User: The target is a bacterial NAD(P)-dependent short-chain dehydrogenase: MNKFEGKTIFITGGTSGIGKATAKEFLDQGAKVIFTSRKQENVEKTEKELGENAKGFVSDAGKWQDIENLTSKLTNHTDQVDVLFVNAGFAGFSPVTETTQEEWDNQFNTLAKGGFFTAQKTLPLMKEGSNIIFNASIVTDMAMDGGAVYSAAKSAVKHISKSYANELKGNKIRVNSISPGPIGTNFYNEAGLPDEQKENMKEQIKQQVPMRRFGEAKEIAKTVAFLASDDASYITGHDIQVDGGMVQL

The starting nanobody, numbered sequentially along its chain, is: QVQLVESVGGLVQPGDSLRLSCAASGPNGGFAYMAWFRQVPGKEREFVSHIAWNGSTVYADSVEGRFTISRDSAKRTVYLQMNTLAPEDTAAYYCAAVQYVSPGSWYSPEYDSWGQGTLVTVSS

Co-folded model of the target and the binder:
Amino acid sequence: MNKFEGKTIFITGGTSGIGKATAKEFLDQGAKVIFTSRKQENVEKTEKELGENAKGFVSDAGKWQDIENLTSKLTNHTDQVDVLFVNAGFAGFSPVTETTQEEWDNQFNTLAKGGFFTAQKTLPLMKEGSNIIFNASIVTDMAMDGGAVYSAAKSAVKHISKSYANELKGNKIRVNSISPGPIGTNFYNEAGLPDEQKENMKEQIKQQVPMRRFGEAKEIAKTVAFLASDDASYITGHDIQVDGGMVQL
Amino acid sequence: QVQLVESVGGLVQPGDSLRLSCAASGPNGGFAYMAWFRQVPGKEREFVSHIAWNGSTVYADSVEGRFTISRDSAKRTVYLQMNTLAPEDTAAYYCAAVQYVSPGSWYSPEYDSWGQGTLVTVSS
Repeated sequence: MNKFEGKTIFITGGTSGIGKATAKEFLDQGAKVIFTSRKQENVEKTEKELGENAKGFVSDAGKWQDIENLTSKLTNHTDQVDVLFVNAGFAGFSPVTETTQEEWDNQFNTLAKGGFFTAQKTLPLMKEGSNIIFNASIVTDMAMDGGAVYSAAKSAVKHISKSYANELKGNKIRVNSISPGPIGTNFYNEAGLPDEQKENMKEQIKQQVPMRRFGEAKEIAKTVAFLASDDASYITGHDIQVDGGMVQL
Repeated sequence: QVQLVESVGGLVQPGDSLRLSCAASGPNGGFAYMAWFRQVPGKEREFVSHIAWNGSTVYADSVEGRFTISRDSAKRTVYLQMNTLAPEDTAAYYCAAVQYVSPGSWYSPEYDSWGQGTLVTVSS
């Protein structure tokens, strides 16, 4: 499988979870991968794990100074970006009655503002036939207790994807988003929980998800690679739910 | 950064009850999870209980039915009510918390804030 031979992939938040699994998928398909992390130690660890075709640098999508420098940092690694996966981020939770301005700013600065300007700063390296995938979430299509700000920020990301698709159609750059449902990146190695409690958590997901399981990060990664490939050449401006049926069923 | 401080533990008799509290200070905002762990010297730290932002609770089998986790969001405090204590519950008890989780680890939190621990001794 060499669908991405000679291609360069840029992934934000590439040292864990969906981002790392996506880096692995593109590498397995012959690509070179450039990725970011907030911590140099995670960059070094991930480069060692992924091999010589993966190179990383420190950048925090929630920090404007890092975003402002992104184009120059990318130019040090490559002349061209063929695929951008806008993935960096994390979720905060609070009841609407207790949400703070700090939580609000952290969520929007990282997810919405950071996602928007990451794409903008990468565009100078993207040519005809390139594409962008934004990581949204099923929370853009359903309410979740405690998730008001996270869901709002991800809804902004989903619309940002649509706006980029519209404005870049004349450049022959496709832009799509994915909306993951419940994903377990360390399904069997989670923080100190007994095996029995891991089974209780699996049962809770089984009751909420039509396919009766967590998705795996690699299942998201394969969908990202599909959207980035010529097999998806007539797909742009779309959001694909990868959620075991949770939103629709 | 978030700092967590547990209440003083104690020495109790088998069958007694004890309530631990853990107060958070530092950056404002909610917690995706707050939790209790415990550690017997020379053994690995083990999960006791957690409470999620929406009030959902999970307990280790060894304490289910005897321990109750709860929280007071206004005071940024998590509690562990420990009933019917047995010598096997003797351990250092640690509070843990996380404000923000990775979307891919939503249901399996990685705690990034830990208290200093408090000793609970149940006489043998």

Where does it sit?

Reply: Its CDR3 lies along the target's G89–F93 loop and reaches M144, Y150, T185 and I205. CDR1 meets target T100 and E102, while CDR2 and the framework reach D145 and the L193–Q197 stretch. All structures and outcomes here are predictions, with no measured affinity behind them.

User: The first trial is A32->N/P103->E. Binder A32 in CDR1 rests on target F93, and P103 in CDR3 grazes G89, F90 and Y150. What happens?

Reply: The pair ranks higher and becomes the parent sequence. N32 keeps F93 and hydrogen-bonds to the target backbone at A91 and F93. Binder E103 fits against G89 and F90, hydrogen-bonds to Y150 and forms a salt bridge with K154. Both edits add polar partners, so this trial cannot divide the credit.

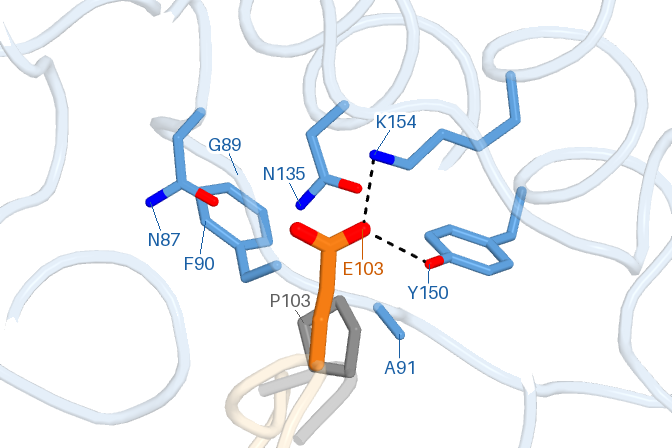
P103->E near target Y150 and K154, with the old side chain gray, the new one orange and target residues blue. The close-ups each come from a single predicted structure, whose polar contacts are dashed; the text goes by what most predictions agree on, which may be fewer bonds.

User: What about Y59->Q? This CDR2 tyrosine only brushes target P194 and Q197.

Reply: The ranking holds about level, and the parent sequence stays. Q59 just skims P194, so the ring probably contributes little.

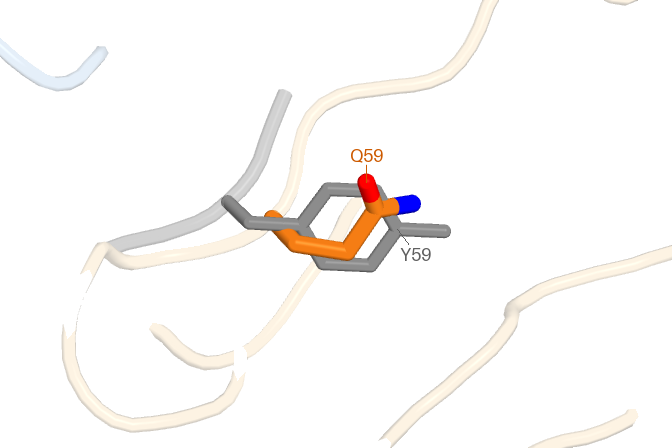
Y59->Q, with no target residue close enough to draw.

User: And W53->L, also in CDR2? The tryptophan covers target F93, S94, P95, D145 and G146.

Reply: It ranks lower and is dropped. Leucine retains only P95, the nanobody shifts, and CDR1 loses hydrogen bonds. A smaller hydrophobic side chain apparently cannot span both target loops as the broad indole ring does.

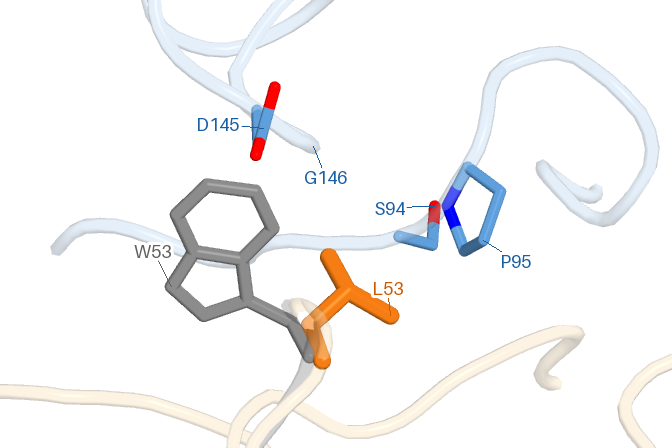
W53->L near target S94, P95, D145 and G146, with the old binder laid onto the new pose.

User: Next is G104->Y in CDR3, where glycine makes glancing contact with target I183 and T185.

Reply: This one ranks higher and joins the parent sequence. The tyrosine nestles among target I18, N135, S137, P180 and I183. It hydrogen-bonds to N135, K154 and the A136 backbone, and its own backbone pairs with that of I183. It likely fills an empty pocket that suits a ring with a polar tip.

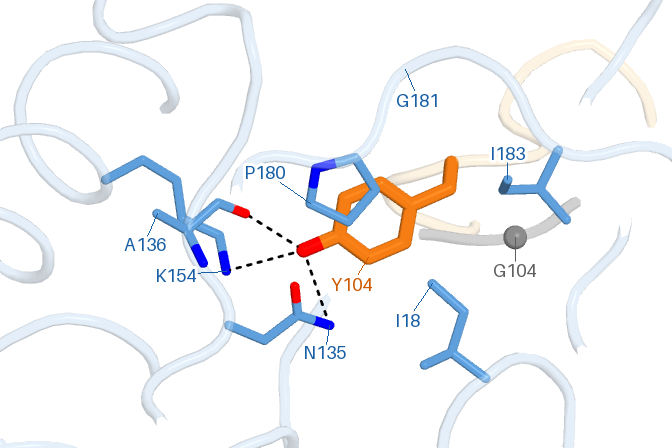
G104->Y among target I18, N135, A136, K154, P180 and I183.

User: How does V101->W/Y107->H fare in CDR3? V101 touches target A91 and F93, with a backbone hydrogen bond to A91. Y107 contacts T185, I205 and F214 and bonds to the backbone of I183 and T185.

Reply: It ranks about the same, so neither edit is kept. W101 repeats valine's contacts, while H107 holds I205 and F214 but loses the hydrogen bonds. Both positions may be tolerant, though a gain at one could mask a loss at the other.

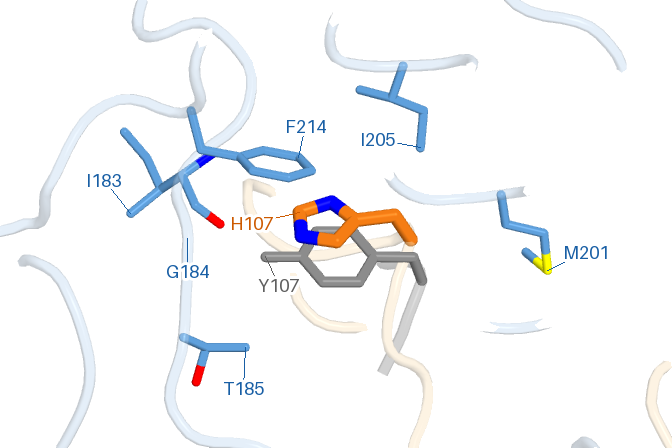
Y107->H near target I183, T185, I205 and F214.

User: Consider N28->T/Y104->G. The backbone of N28 in CDR1 bonds to target T100 and E102, and Y104 occupies the pocket by N135.

Reply: The result ranks far lower, and the parent sequence stands. T28 only grazes E102, and G104 only I183. Emptying the pocket is the likely main cost, given what G104->Y achieves alone, but the edit at 28 may share the blame.

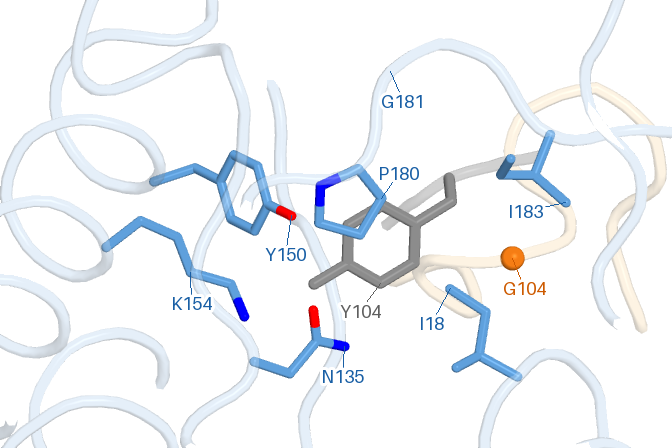
Y104->G near target I18, N135, K154, P180 and I183.

User: What does Y59->I do, replacing the tyrosine that brushes target P194 and Q197?

Reply: The ranking hardly moves, and Y59 stays. Isoleucine makes only faint contact with Q197. With polar and hydrophobic replacements both neutral, this side chain seems peripheral.

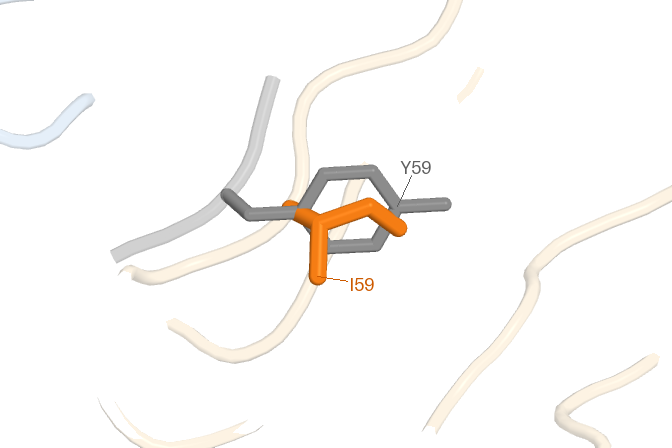
Y59->I, with no target residue near enough to show.

User: Then E103->L? The binder's glutamate contacts target G89 and F90, hydrogen-bonds to Y150 and the F90 backbone, and pairs with K154.

Reply: Leucine ranks far lower and is discarded. It keeps only a contact with Y150, and neighbouring Y104 loses its hydrogen bond to K154. The carboxylate probably both anchors CDR3 and helps seat the tyrosine.

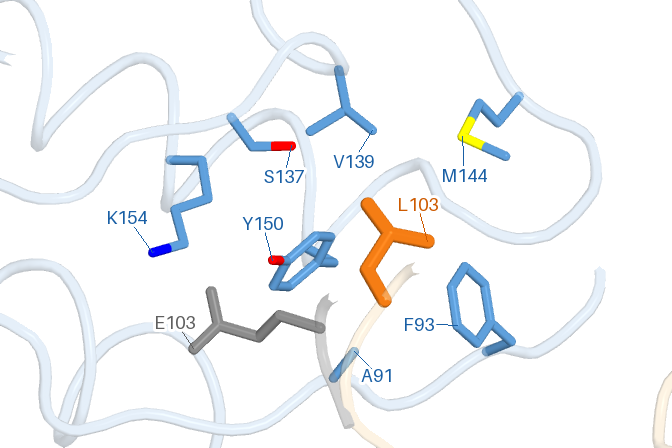
E103->L near target A91, F93, M144, Y150 and K154.

User: What of S105->G in CDR3? Serine lies against target T185 and bonds to the I183 backbone.

Reply: There is no real change in rank, so serine remains. Glycine sits loosely beside target I183–T185 and F187, suggesting that the serine's contacts are dispensable.

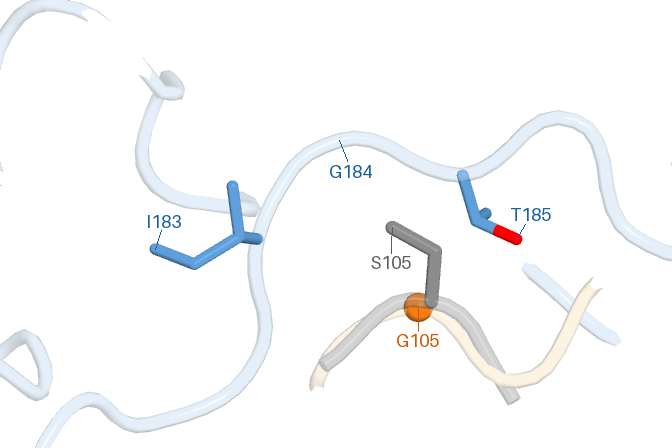
S105->G beside target I183, G184 and T185.

User: And N28->D, where the binder backbone bonds to target T100 and E102?

Reply: It ranks level with the parent sequence and is not adopted. D28 keeps both bonds, plausibly because they depend on the backbone and tolerate a similarly shaped side chain.

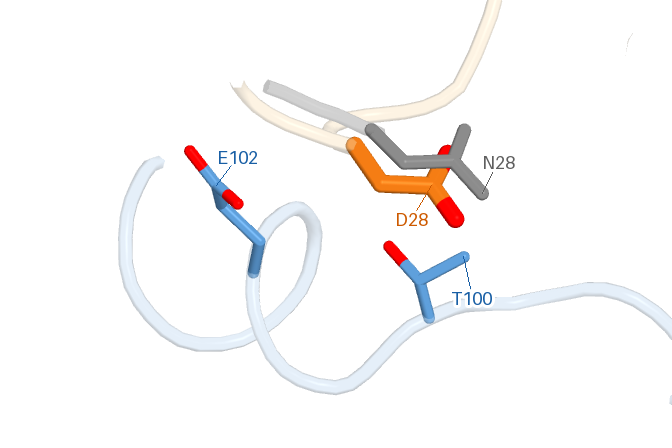
N28->D beside target T100 and E102.

User: How about W53->E, replacing the ring that spans target F93–P95, D145 and G146?

Reply: That ranks far lower, and tryptophan stays. The prediction finds no reliable placement, so new contacts cannot be read. Presumably glutamate gives up the broad surface, as leucine does, and also brings a like charge toward D145.

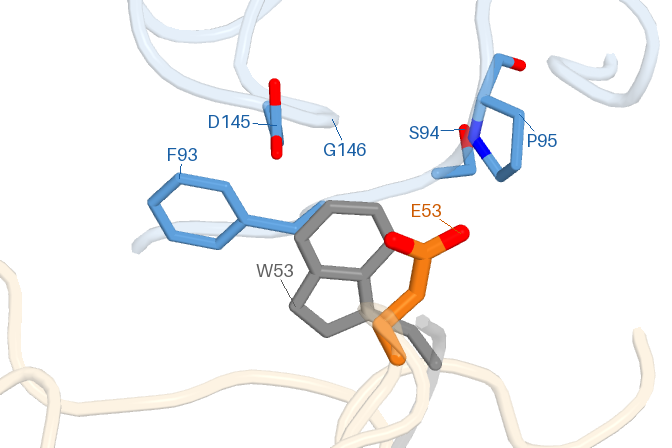
W53->E near target F93, S94, P95, D145 and G146.

User: What follows from E103->V, at the binder residue that bonds to target F90, Y150 and K154?

Reply: Valine ranks far lower and is set aside, with no dependable binding geometry. Like leucine, it offers nothing to the lysine's charge or the tyrosine's hydroxyl, which may explain the drop.

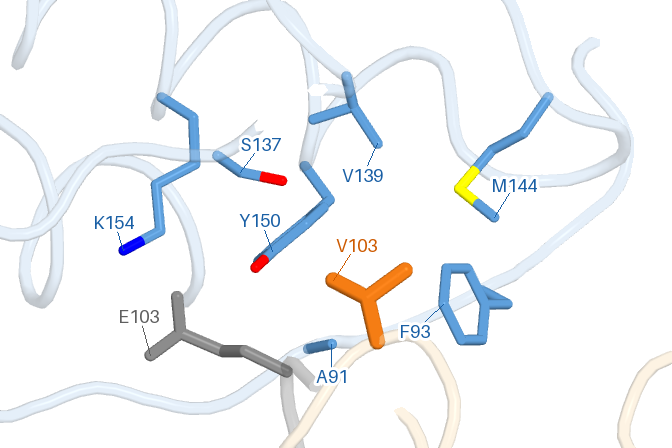
E103->V near target A91, F93, M144, Y150 and K154.

User: Now G30->R in CDR1. The glycine has no consistent contact with the target.

Reply: Arginine ranks higher and enters the parent sequence. It forms salt bridges with target E98 and the target's own E103, and framework K75 also pairs with E98. N28 loses its backbone bonds, but matching this acidic patch with positive charge seems to outweigh that.

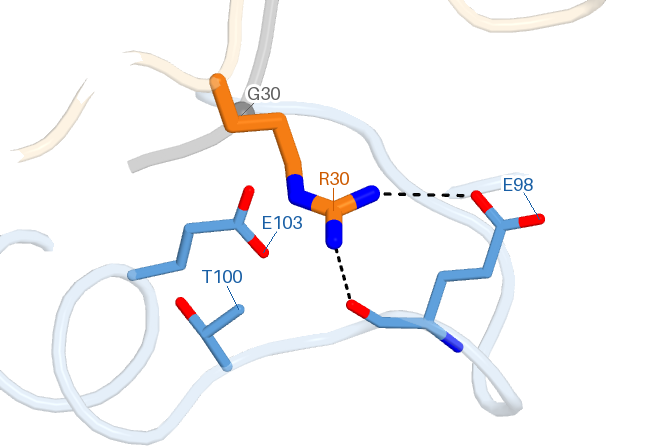
G30->R near target E98, T100 and E103.

User: And E103->R on the binder, where glutamate engages target F90, Y150 and K154?

Reply: The design ranks far lower, so glutamate is retained. No trustworthy pose emerges. Arginine removes the salt bridge and would put positive charge beside K154, consistent with this spot needing an acid.

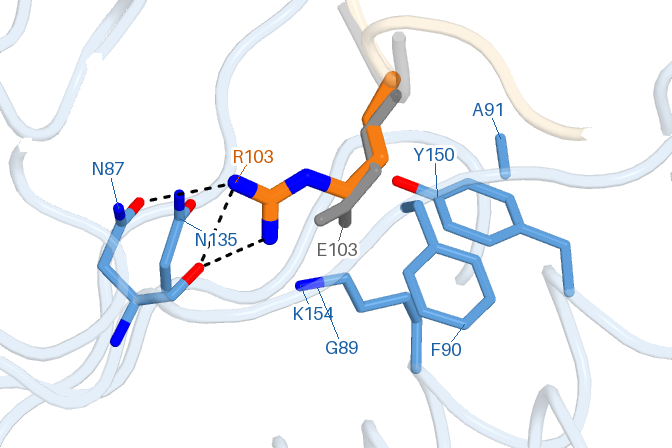
E103->R near target G89, F90, N135, Y150 and K154.

User: What about S105->P, replacing the serine that touches target T185 and bonds to the I183 backbone?

Reply: Proline ranks far lower and is not kept. The nanobody shifts, P105 meets target M144 instead, and binder E103 loses its bond to the F90 backbone. Since glycine is tolerated, the likely cause is proline's rigid backbone distorting CDR3.

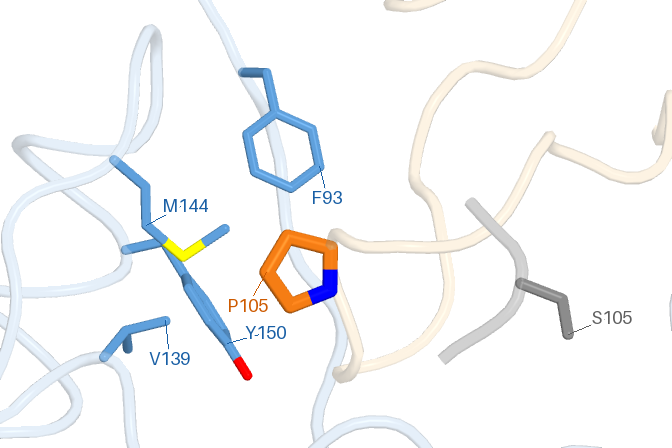
S105->P near target F93, V139, M144 and Y150, with the old binder laid onto the new pose.

User: Which design is best overall?

Reply: The one carrying G30->R/A32->N/P103->E/G104->Y ranks far higher than the start, with a confidently predicted interface: QVQLVESVGGLVQPGDSLRLSCAASGPNGRFNYMAWFRQVPGKEREFVSHIAWNGSTVYADSVEGRFTISRDSAKRTVYLQMNTLAPEDTAAYYCAAVQYVSEYSWYSPEYDSWGQGTLVTVSS

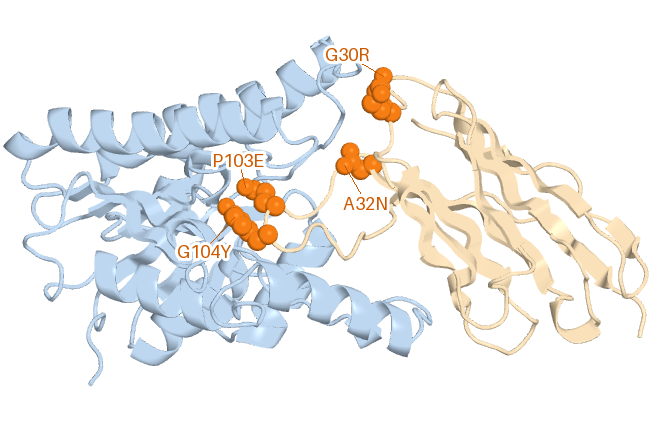
The final complex, with the target pale blue, the binder pale orange and side chains that differ from the start as orange spheres.

User: So what does this target want from a binder?

Reply: The predictions favor a CDR3 with glutamate at 103, facing target Y150 and K154, and tyrosine at 104, filling the pocket by N135 and P180. They also favor tryptophan at 53, bridging the target's F93 and D145 loops, and arginine at 30, against its acidic patch. Binder N32, Y100, V101 and W106 surround target F93 and its loop, though none is tested alone.

Binder position 59 tolerates variety, 28 accepts aspartate and 105 accepts glycine. The predictions argue against hydrophobic or positive residues at 103, an empty pocket at 104, smaller or acidic side chains at 53, and proline at 105.